# Reshaping a nanobody's interface with a NUDIX hydrolase

The target is a NUDIX hydrolase from Allobaculum, possibly a single domain of it: MDEKTIYQGPIFSLIKTGMLLNGKEVERDVIRHVGGAAVVALKDSQILLVRQHRAGSGEVMIEIPAGMIDPGETPEQTAMRELNEETGYVCDPLEKLCSFYPTPGYDSEKLHVYLGQNARAARNRLDPDENEEIHLFWMDFDKALEMVINGEIDDAKTIIGILLTERKRTKR

The starting binder is a 115-residue nanobody: QVQLQESGGGLVQAGGSLRLSCAVSGITTNLYQIYWYRQAPGKQRELVAIIMSVGATDYADSAKGRFTISRDNTKNTVYLQMDNLKPEDTAVYYCNALFRGREYWGQGTQVTVSS

A model of the two together, with the target as the first chain:
Amino acid sequence: MDEKTIYQGPIFSLIKTGMLLNGKEVERDVIRHVGGAAVVALKDSQILLVRQHRAGSGEVMIEIPAGMIDPGETPEQTAMRELNEETGYVCDPLEKLCSFYPTPGYDSEKLHVYLGQNARAARNRLDPDENEEIHLFWMDFDKALEMVINGEIDDAKTIIGILLTERKRTKR
Amino acid sequence: QVQLQESGGGLVQAGGSLRLSCAVSGITTNLYQIYWYRQAPGKQRELVAIIMSVGATDYADSAKGRFTISRDNTKNTVYLQMDNLKPEDTAVYYCNALFRGREYWGQGTQVTVSS
Repeated sequence: MDEKTIYQGPIFSLIKTGMLLNGKEVERDVIRHVGGAAVVALKDSQILLVRQHRAGSGEVMIEIPAGMIDPGETPEQTAMRELNEETGYVCDPLEKLCSFYPTPGYDSEKLHVYLGQNARAARNRLDPDENEEIHLFWMDFDKALEMVINGEIDDAKTIIGILLTERKRTKR
Repeated sequence: QVQLQESGGGLVQAGGSLRLSCAVSGITTNLYQIYWYRQAPGKQRELVAIIMSVGATDYADSAKGRFTISRDNTKNTVYLQMDNLKPEDTAVYYCNALFRGREYWGQGTQVTVSS
């Protein structure tokens, strides 16, 4: 299939590509994105969350820590690195919860979600004077689940991570 | 027109206590979170305490054991009880609400702790 790059940026590229629809070739706009990894980090029945403004939603979102995969990294390596960089915490080992496509209709982004138990500070935690873009906090896990159910947490990877973690906790 | 009104600041001797209030108007549900921040002269603004809609709380290390955040949903008011105050707690304290993805800020209240 022929591909043409329309835009190449630091986060994603926009391409046009051909695909078959009902036996006819049509052209589609596609976002190429390297994907990301995220961590449900737990300590003493609490979950680590971040609060940040997201350009895509135009909202301040409550999310599990996450970031883009760097060249040469596995998703698990990304998850461990991003947890440390964003929060100053480490979890080892990480357990895979799932992978999924947030928007498969036009975006190649795949997210990989991990569970980390017994999170501990790496002594490089973020400054408490965080700017208004990112804020780190711990919350009782069952209370975070309530916020998923009542719609206050509406980030896809965070919802999925919390629900899959709850399923593991109740099924052993 | 969401509005936050802080009160309860003032001058206090080291070791004393103050209770800050953040009165929330313009929100008809309990589905908002309150964050207390403070900013001392020449310093970056820092988080002090959080209370979520569901009652979950968290504290900065500098506040743990001395500060208690609570909410009264019948009055739409959040409180920050500050005990065993230290000169290092001197700052302007700000209430921040997160509601439906949007932030709202109060004007701040001054807390001054003399040694």

Numbering runs sequentially along each chain rather than following an antibody scheme. All structures and binding effects here are computed, and none has been measured.

At the outset, the nanobody's CDR2 lies against the target's strand residues F137 and M139 and its helix residues K143, E146 and M147. CDR1 reaches the target's loop residue E152 and strand residue R51, while CDR3 meets R51, V60 and I62. Every swap is in the nanobody, and each mutant is made from and compared with the reference, the best design so far.

## 1. L31Y/E103L

L31 in CDR1 rests against the target's E152. E103 in CDR3 touches the target's V60 and forms a salt bridge with its R51.

Predicted affinity falls, and the mutant has no reliable docked position. Leucine cannot form a salt bridge and tyrosine needs more room, so either swap could be responsible.

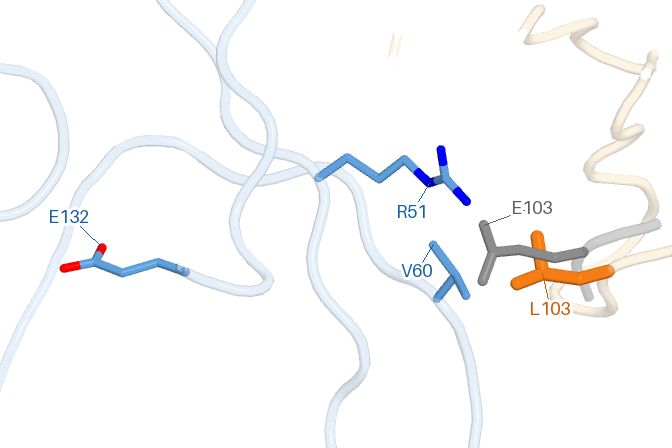
E103L with target R51, V60 and E132; close-ups show the old side chain in gray, the new one in orange and target residues in blue. These views use one predicted model apiece and draw its polar contacts as dashes; the discussion ignores those that don't recur across predictions.

## 2. D58Y

D58 in CDR2 hydrogen-bonds to the backbone of the target's W138.

The modelled interaction gets stronger, and this mutant becomes the reference. Y58 gives up that bond and lies against the target's F137. Covering a nonpolar ring is probably worth more here than the aspartate's polar contact.

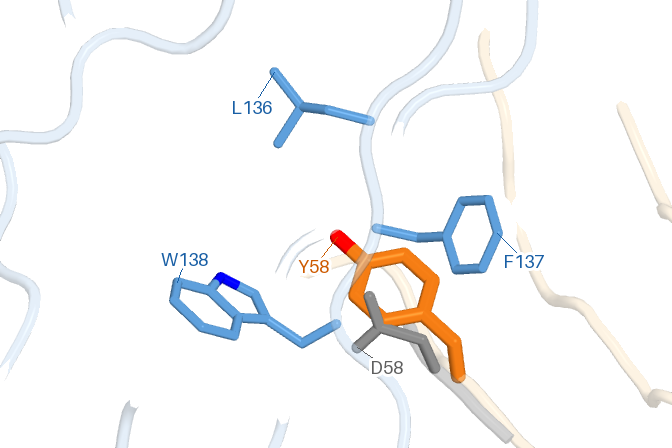
D58Y with target L136, F137 and W138.

## 3. Y35V/Y58R

Y35 in CDR1 leans on the target's R51, and Y58 on its F137.

The pair is predicted to weaken binding greatly, leaving the nanobody's placement uncertain. Valine may be too short to reach R51, and arginine brings charge to a nonpolar contact, but their effects cannot be separated.

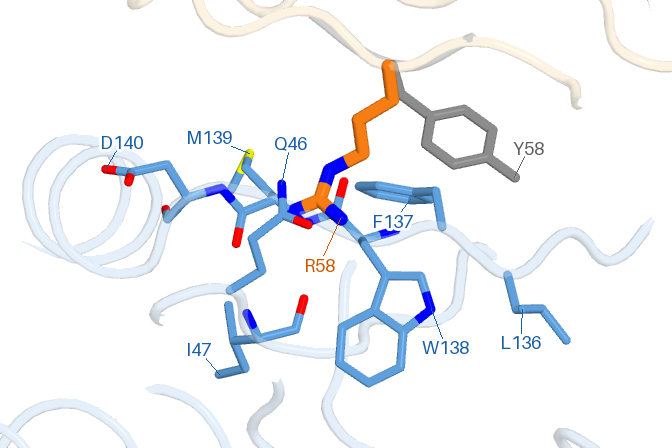
Y58R, overlaid on the earlier design's pose, with target Q46, I47 and L136 through D140.

## 4. Y35D

Y35, which lies against the target's R51, now changes alone to a small acidic residue.

Predicted affinity falls sharply, and no dependable pose emerges. Aspartate could in principle pair with arginine, but in this reference that apparently does not make up for removing the large ring.

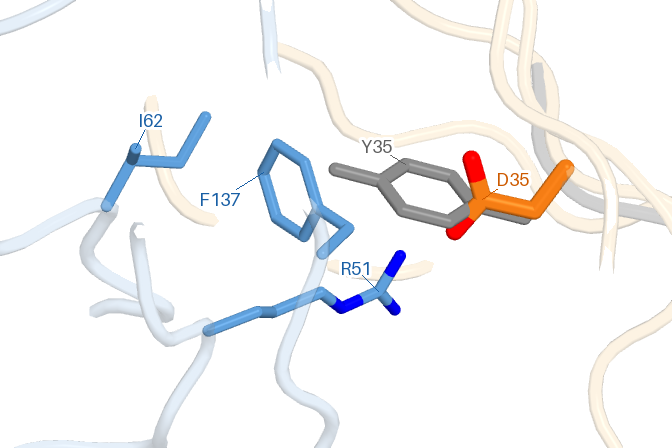
Y35D, overlaid on the earlier design's pose, with target R51, I62 and F137.

## 5. L31M/V54I

L31 touches the target's E152. V54 in CDR2 nestles against the target's K143, E146 and M147, and its backbone hydrogen-bonds to K143.

The predicted effect is strongly negative, with no trustworthy binding geometry. Both swaps preserve hydrophobic character, which suggests that shape matters at one or both positions.

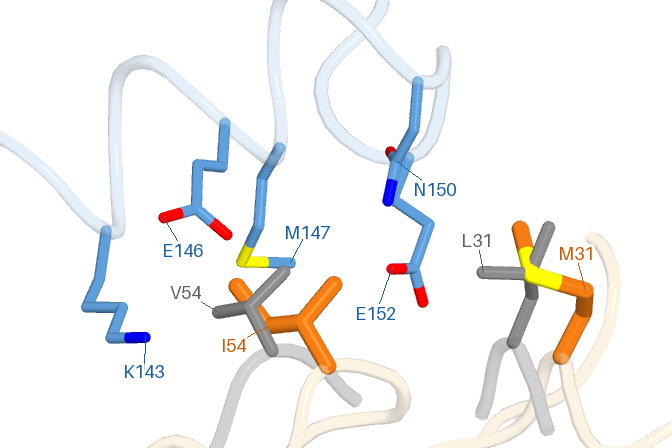
V54I and L31M with target K143, E146, M147, N150 and E152.

## 6. S53K/G101P

S53 in CDR2 hydrogen-bonds to the target's E152. G101 in CDR3 makes a backbone-to-backbone hydrogen bond with the target's V60.

The modelled interaction gets much weaker, and the complex cannot be placed with confidence. Proline lacks an amide hydrogen and restricts the backbone, which could disrupt the pairing with V60. Lysine, despite complementing E152 in charge, may be too long for the serine's place.

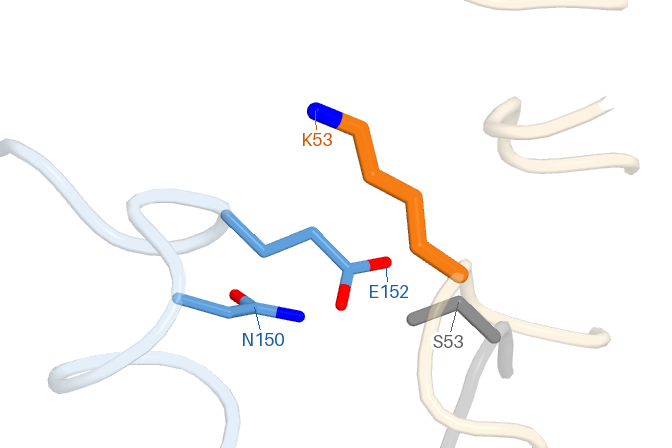
S53K with target N150 and E152.

## 7. T29S

T29 in CDR1 has no lasting contact with the target.

Predicted affinity is essentially unchanged, so the reference keeps threonine. Serine also stays clear of the target, and the lost methyl group probably has little role in the interface.

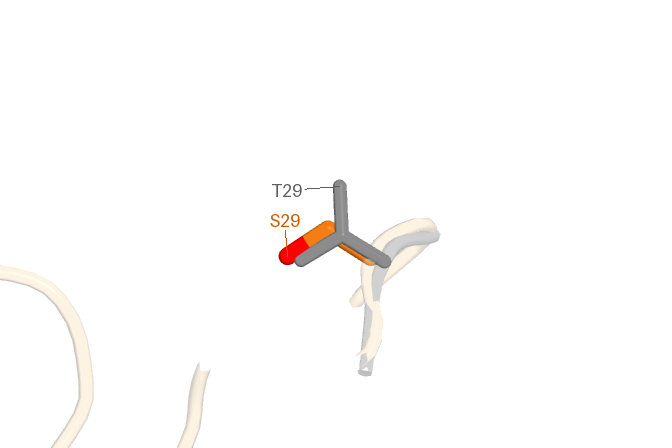
T29S, with no target residue near enough to draw.

## 8. L31I/Q33I

L31 sits against the target's E152. Q33, also in CDR1, hydrogen-bonds to that glutamate and touches the target's M147.

Predicted affinity drops steeply, and the pose becomes unreliable. Isoleucine cannot reproduce glutamine's hydrogen bond, and branching close to the backbone may fit poorly at either position.

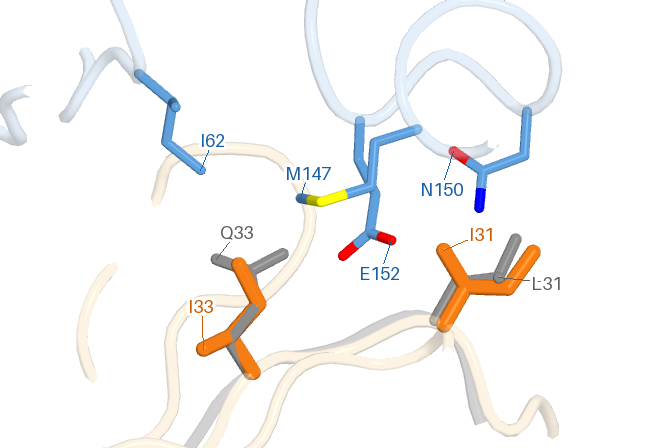
Q33I and L31I with target I62, M147, N150 and E152.

## 9. E103M

E103 contacts the target's V60 and pairs its negative charge with the target's R51.

This swap is predicted to weaken binding substantially. M103 keeps V60 but loses R51. Elsewhere, Q33 lets go of the target's M147 and E152, and I50 leaves F137. New hydrogen bonds from Y35 to R51 and from Y58 to the W138 backbone do not compensate, nor does Y58 touching M139. The salt bridge probably helps position this reference on the target.

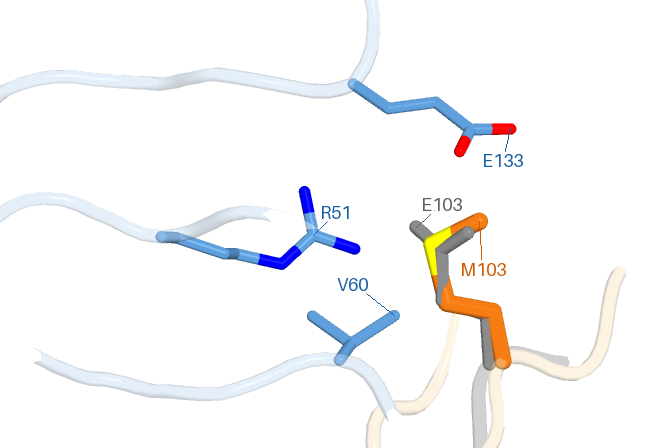
E103M with target R51, V60 and E133.

## 10. Y35D/M52F

Y35 rests on the target's R51, while M52 in CDR2 contacts the hydrophobic patch of target F137, M139 and M147.

The predicted effect is positive, and the reference takes both swaps. D35 forms a salt bridge with R51, and F52 covers the same patch as methionine. Q33 leaves the target's M147 and E152 to hydrogen-bond with R51. L31 gains target N150 and framework L47 gains target H135, while I50 loses F137.

Y35D alone was strongly unfavorable, so its effect depends on its surroundings. The rigid phenyl ring may seat the nanobody so that aspartate can reach R51. Without a mutant carrying only M52F, the aspartate's own contribution remains unknown.

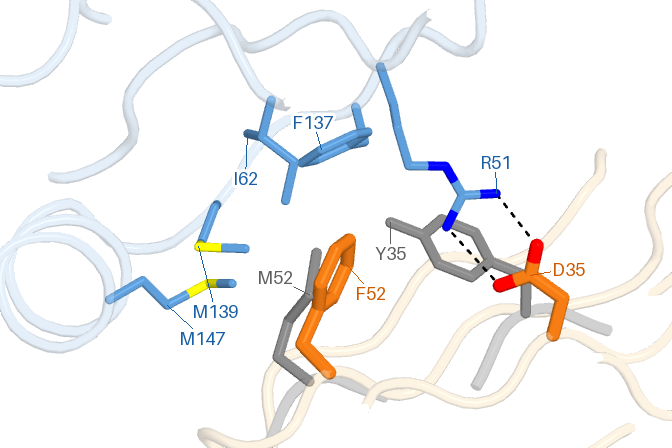
M52F and Y35D with target R51, I62, F137, M139 and M147.

## 11. Y58N/R102K

Y58 lies on the target's F137, and R102 in CDR3 makes no persistent contact with the target.

The modelled interaction stays about as strong, and neither swap is kept. N58 still touches F137, and K102 hydrogen-bonds to the backbone of the target's G58. Either the ring at binder position 58 is dispensable here, or the new bond offsets its loss.

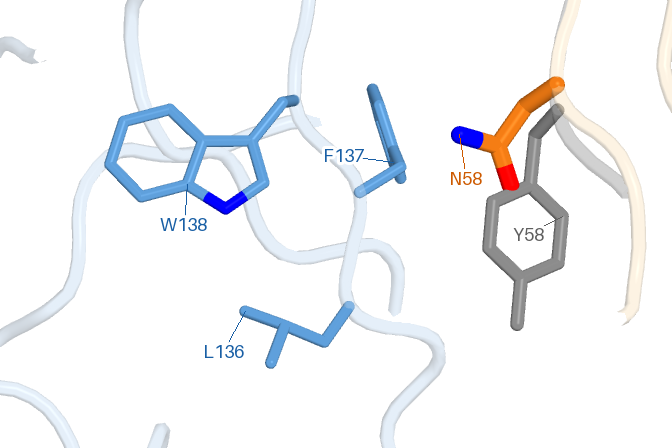
Y58N with target L136, F137 and W138.

## 12. I34V/I50V

I34 in CDR1 has no steady partner on the target, and I50 in CDR2 only grazes the target's R51.

Predicted affinity rises, making this the new reference. V50 settles against the target's F137, as does the nanobody's L47, while V34 remains out of contact. A smaller side chain at 50 may let the surfaces close around F137, although V34 could also help by adjusting the nanobody's internal packing.

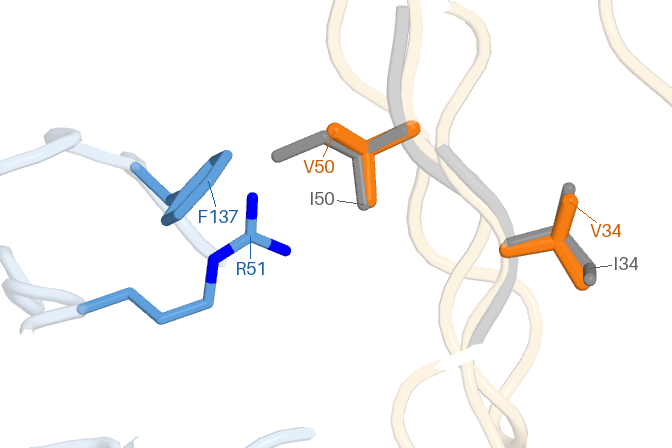
I50V and I34V with target R51 and F137.

## 13. L31N/F52Y

L31 touches the target's N150 and E152, and F52 covers its F137, M139 and M147.

Together the swaps are predicted to weaken binding severely, and no convincing pose is found. Tyrosine may push a hydroxyl into a hydrophobic space with no partner for it, while asparagine gives up leucine's nonpolar surface. Either could account for the loss.

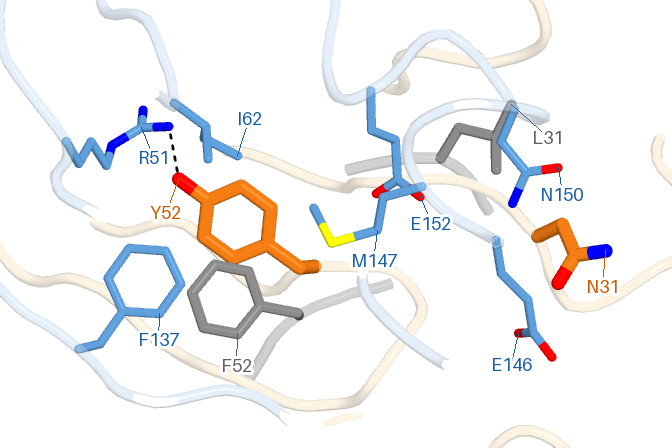
F52Y and L31N with target R51, I62, F137, E146, M147, N150 and E152.

## 14. Y32D/F52E

Y32 in CDR1 just brushes the target's E152, while F52 occupies the hydrophobic patch.

The modelled interaction becomes far weaker, with the docking left uncertain. Burying glutamate among the target's F137, M139 and M147 would be costly, and aspartate at 32 could also be repelled by E152.

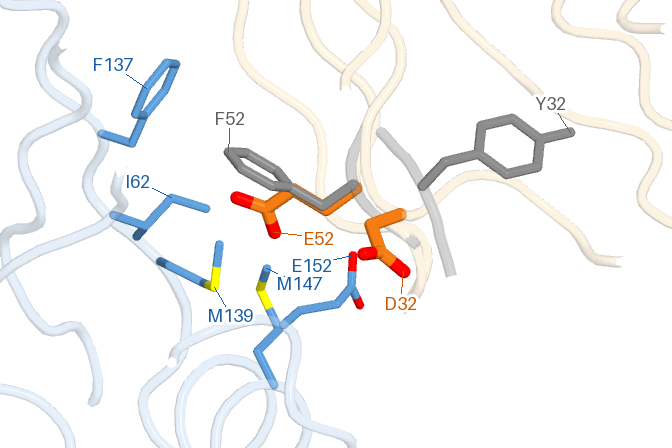
F52E and Y32D, overlaid on the earlier design's pose, with target I62, F137, M139, M147 and E152.

## 15. G55P/Y58I

G55 in CDR2 makes no regular contact with the target, and Y58 rests on the target's F137.

The predicted effect is large and negative. P55 reaches the target's K143 and I58 retains F137, but Q33 loses its bond to R51, and framework residues Y37 and L47 leave the target's H135. Proline may reshape the CDR2 turn and tilt the nanobody, though isoleucine could share the blame.

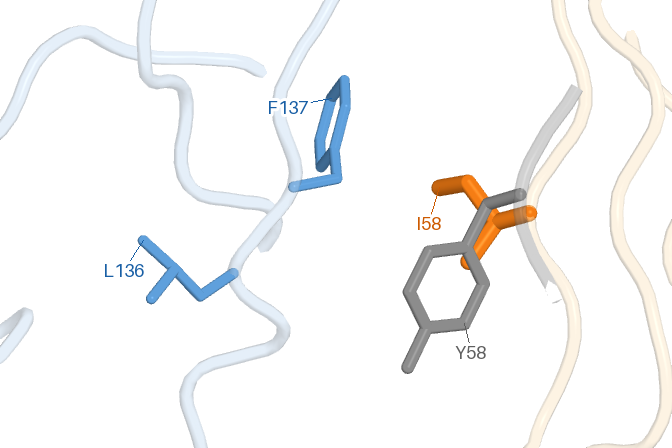
Y58I with target L136 and F137.

## 16. V50D

V50 sits against the aromatic ring of the target's F137.

Predicted affinity falls a long way. D50 finds no stable partner, and L47 also loses F137, even though E103 regains a salt bridge with the target's R51. This single swap suggests that the surface around F137 needs nonpolar cover at position 50.

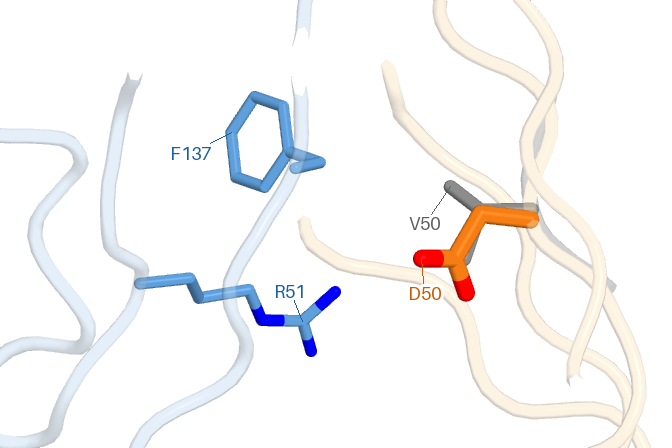
V50D with target R51 and F137.

## 17. L31Y/S53R

L31 contacts the target's N150 and E152, and S53 hydrogen-bonds to E152.

The modelled interaction weakens drastically, and the nanobody has no well-defined position. Both replacements are bulkier and may crowd this loop of the target. As with lysine at 53, an opposite charge near E152 is not enough, though neither basic residue is tested alone.

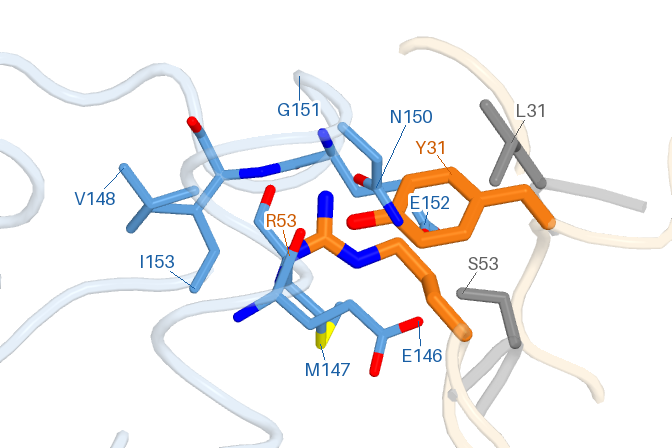
S53R and L31Y, overlaid on the earlier design's pose, with target E146, M147, V148 and N150 through I153.

## 18. V50I/L98Y

V50 touches the target's F137, and L98 in CDR3 touches its V60.

Predicted affinity is much lower. Y98 contacts both V60 and R51, but I50 merely skims R51. The nanobody's Y37, L47 and E103 lose the target's H135, F137 and V60, respectively. The larger side chains may prop the surfaces apart. Returning to isoleucine probably undoes the fit at F137, but the tyrosine's share cannot be isolated.

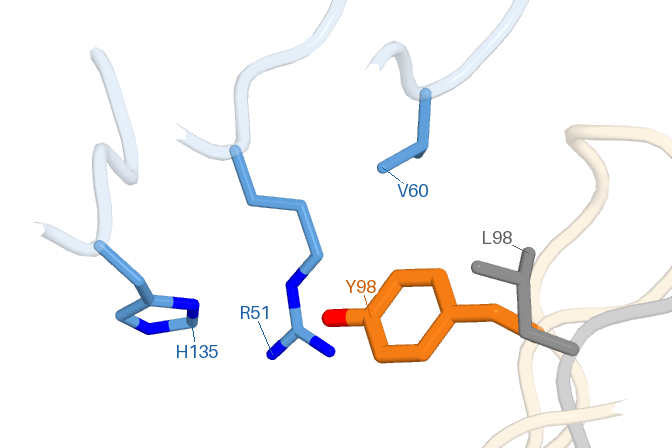
L98Y with target R51, V60 and H135.

## The resulting design

The best design is mutant 12, which carries I34V/Y35D/I50V/M52F/D58Y. It is predicted to bind far more strongly than the starting nanobody, and its interface is modelled with confidence.

Its sequence is: QVQLQESGGGLVQAGGSLRLSCAVSGITTNLYQVDWYRQAPGKQRELVAVIFSVGATYYADSAKGRFTISRDNTKNTVYLQMDNLKPEDTAVYYCNALFRGREYWGQGTQVTVSS

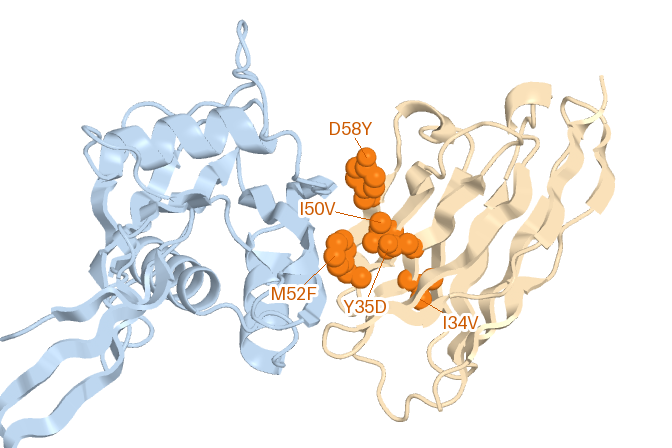
The whole final complex, with the target in pale blue, the nanobody in pale orange and the changed side chains as orange spheres.

## What this target wants from a binder

The predictions favor close nonpolar cover of the target's F137, M139 and M147. Phenylalanine at binder position 52 spans this patch, with leucine at 47, valine at 50 and tyrosine at 58 gathered around F137. Position 58 appears to allow some variation, whereas charge at 50 is strongly disfavored and polar groups at 52 look risky.

The target's R51 is best served in these models by polar partners: a salt bridge from D35 and hydrogen bonds from Q33 and Y37. The aspartate is favored only in designs that also carry F52.

Around the edges, the predictions favor keeping the binder's L31 and small S53 beside target E152, V54 against the target helix, and L98, G101 and E103 at target V60. Added bulk at these positions, and proline at 55 or 101, are best avoided, with the caveat that most of this evidence comes from paired swaps. Throughout, a new contact is best judged by whether the rest of the interface stays in place.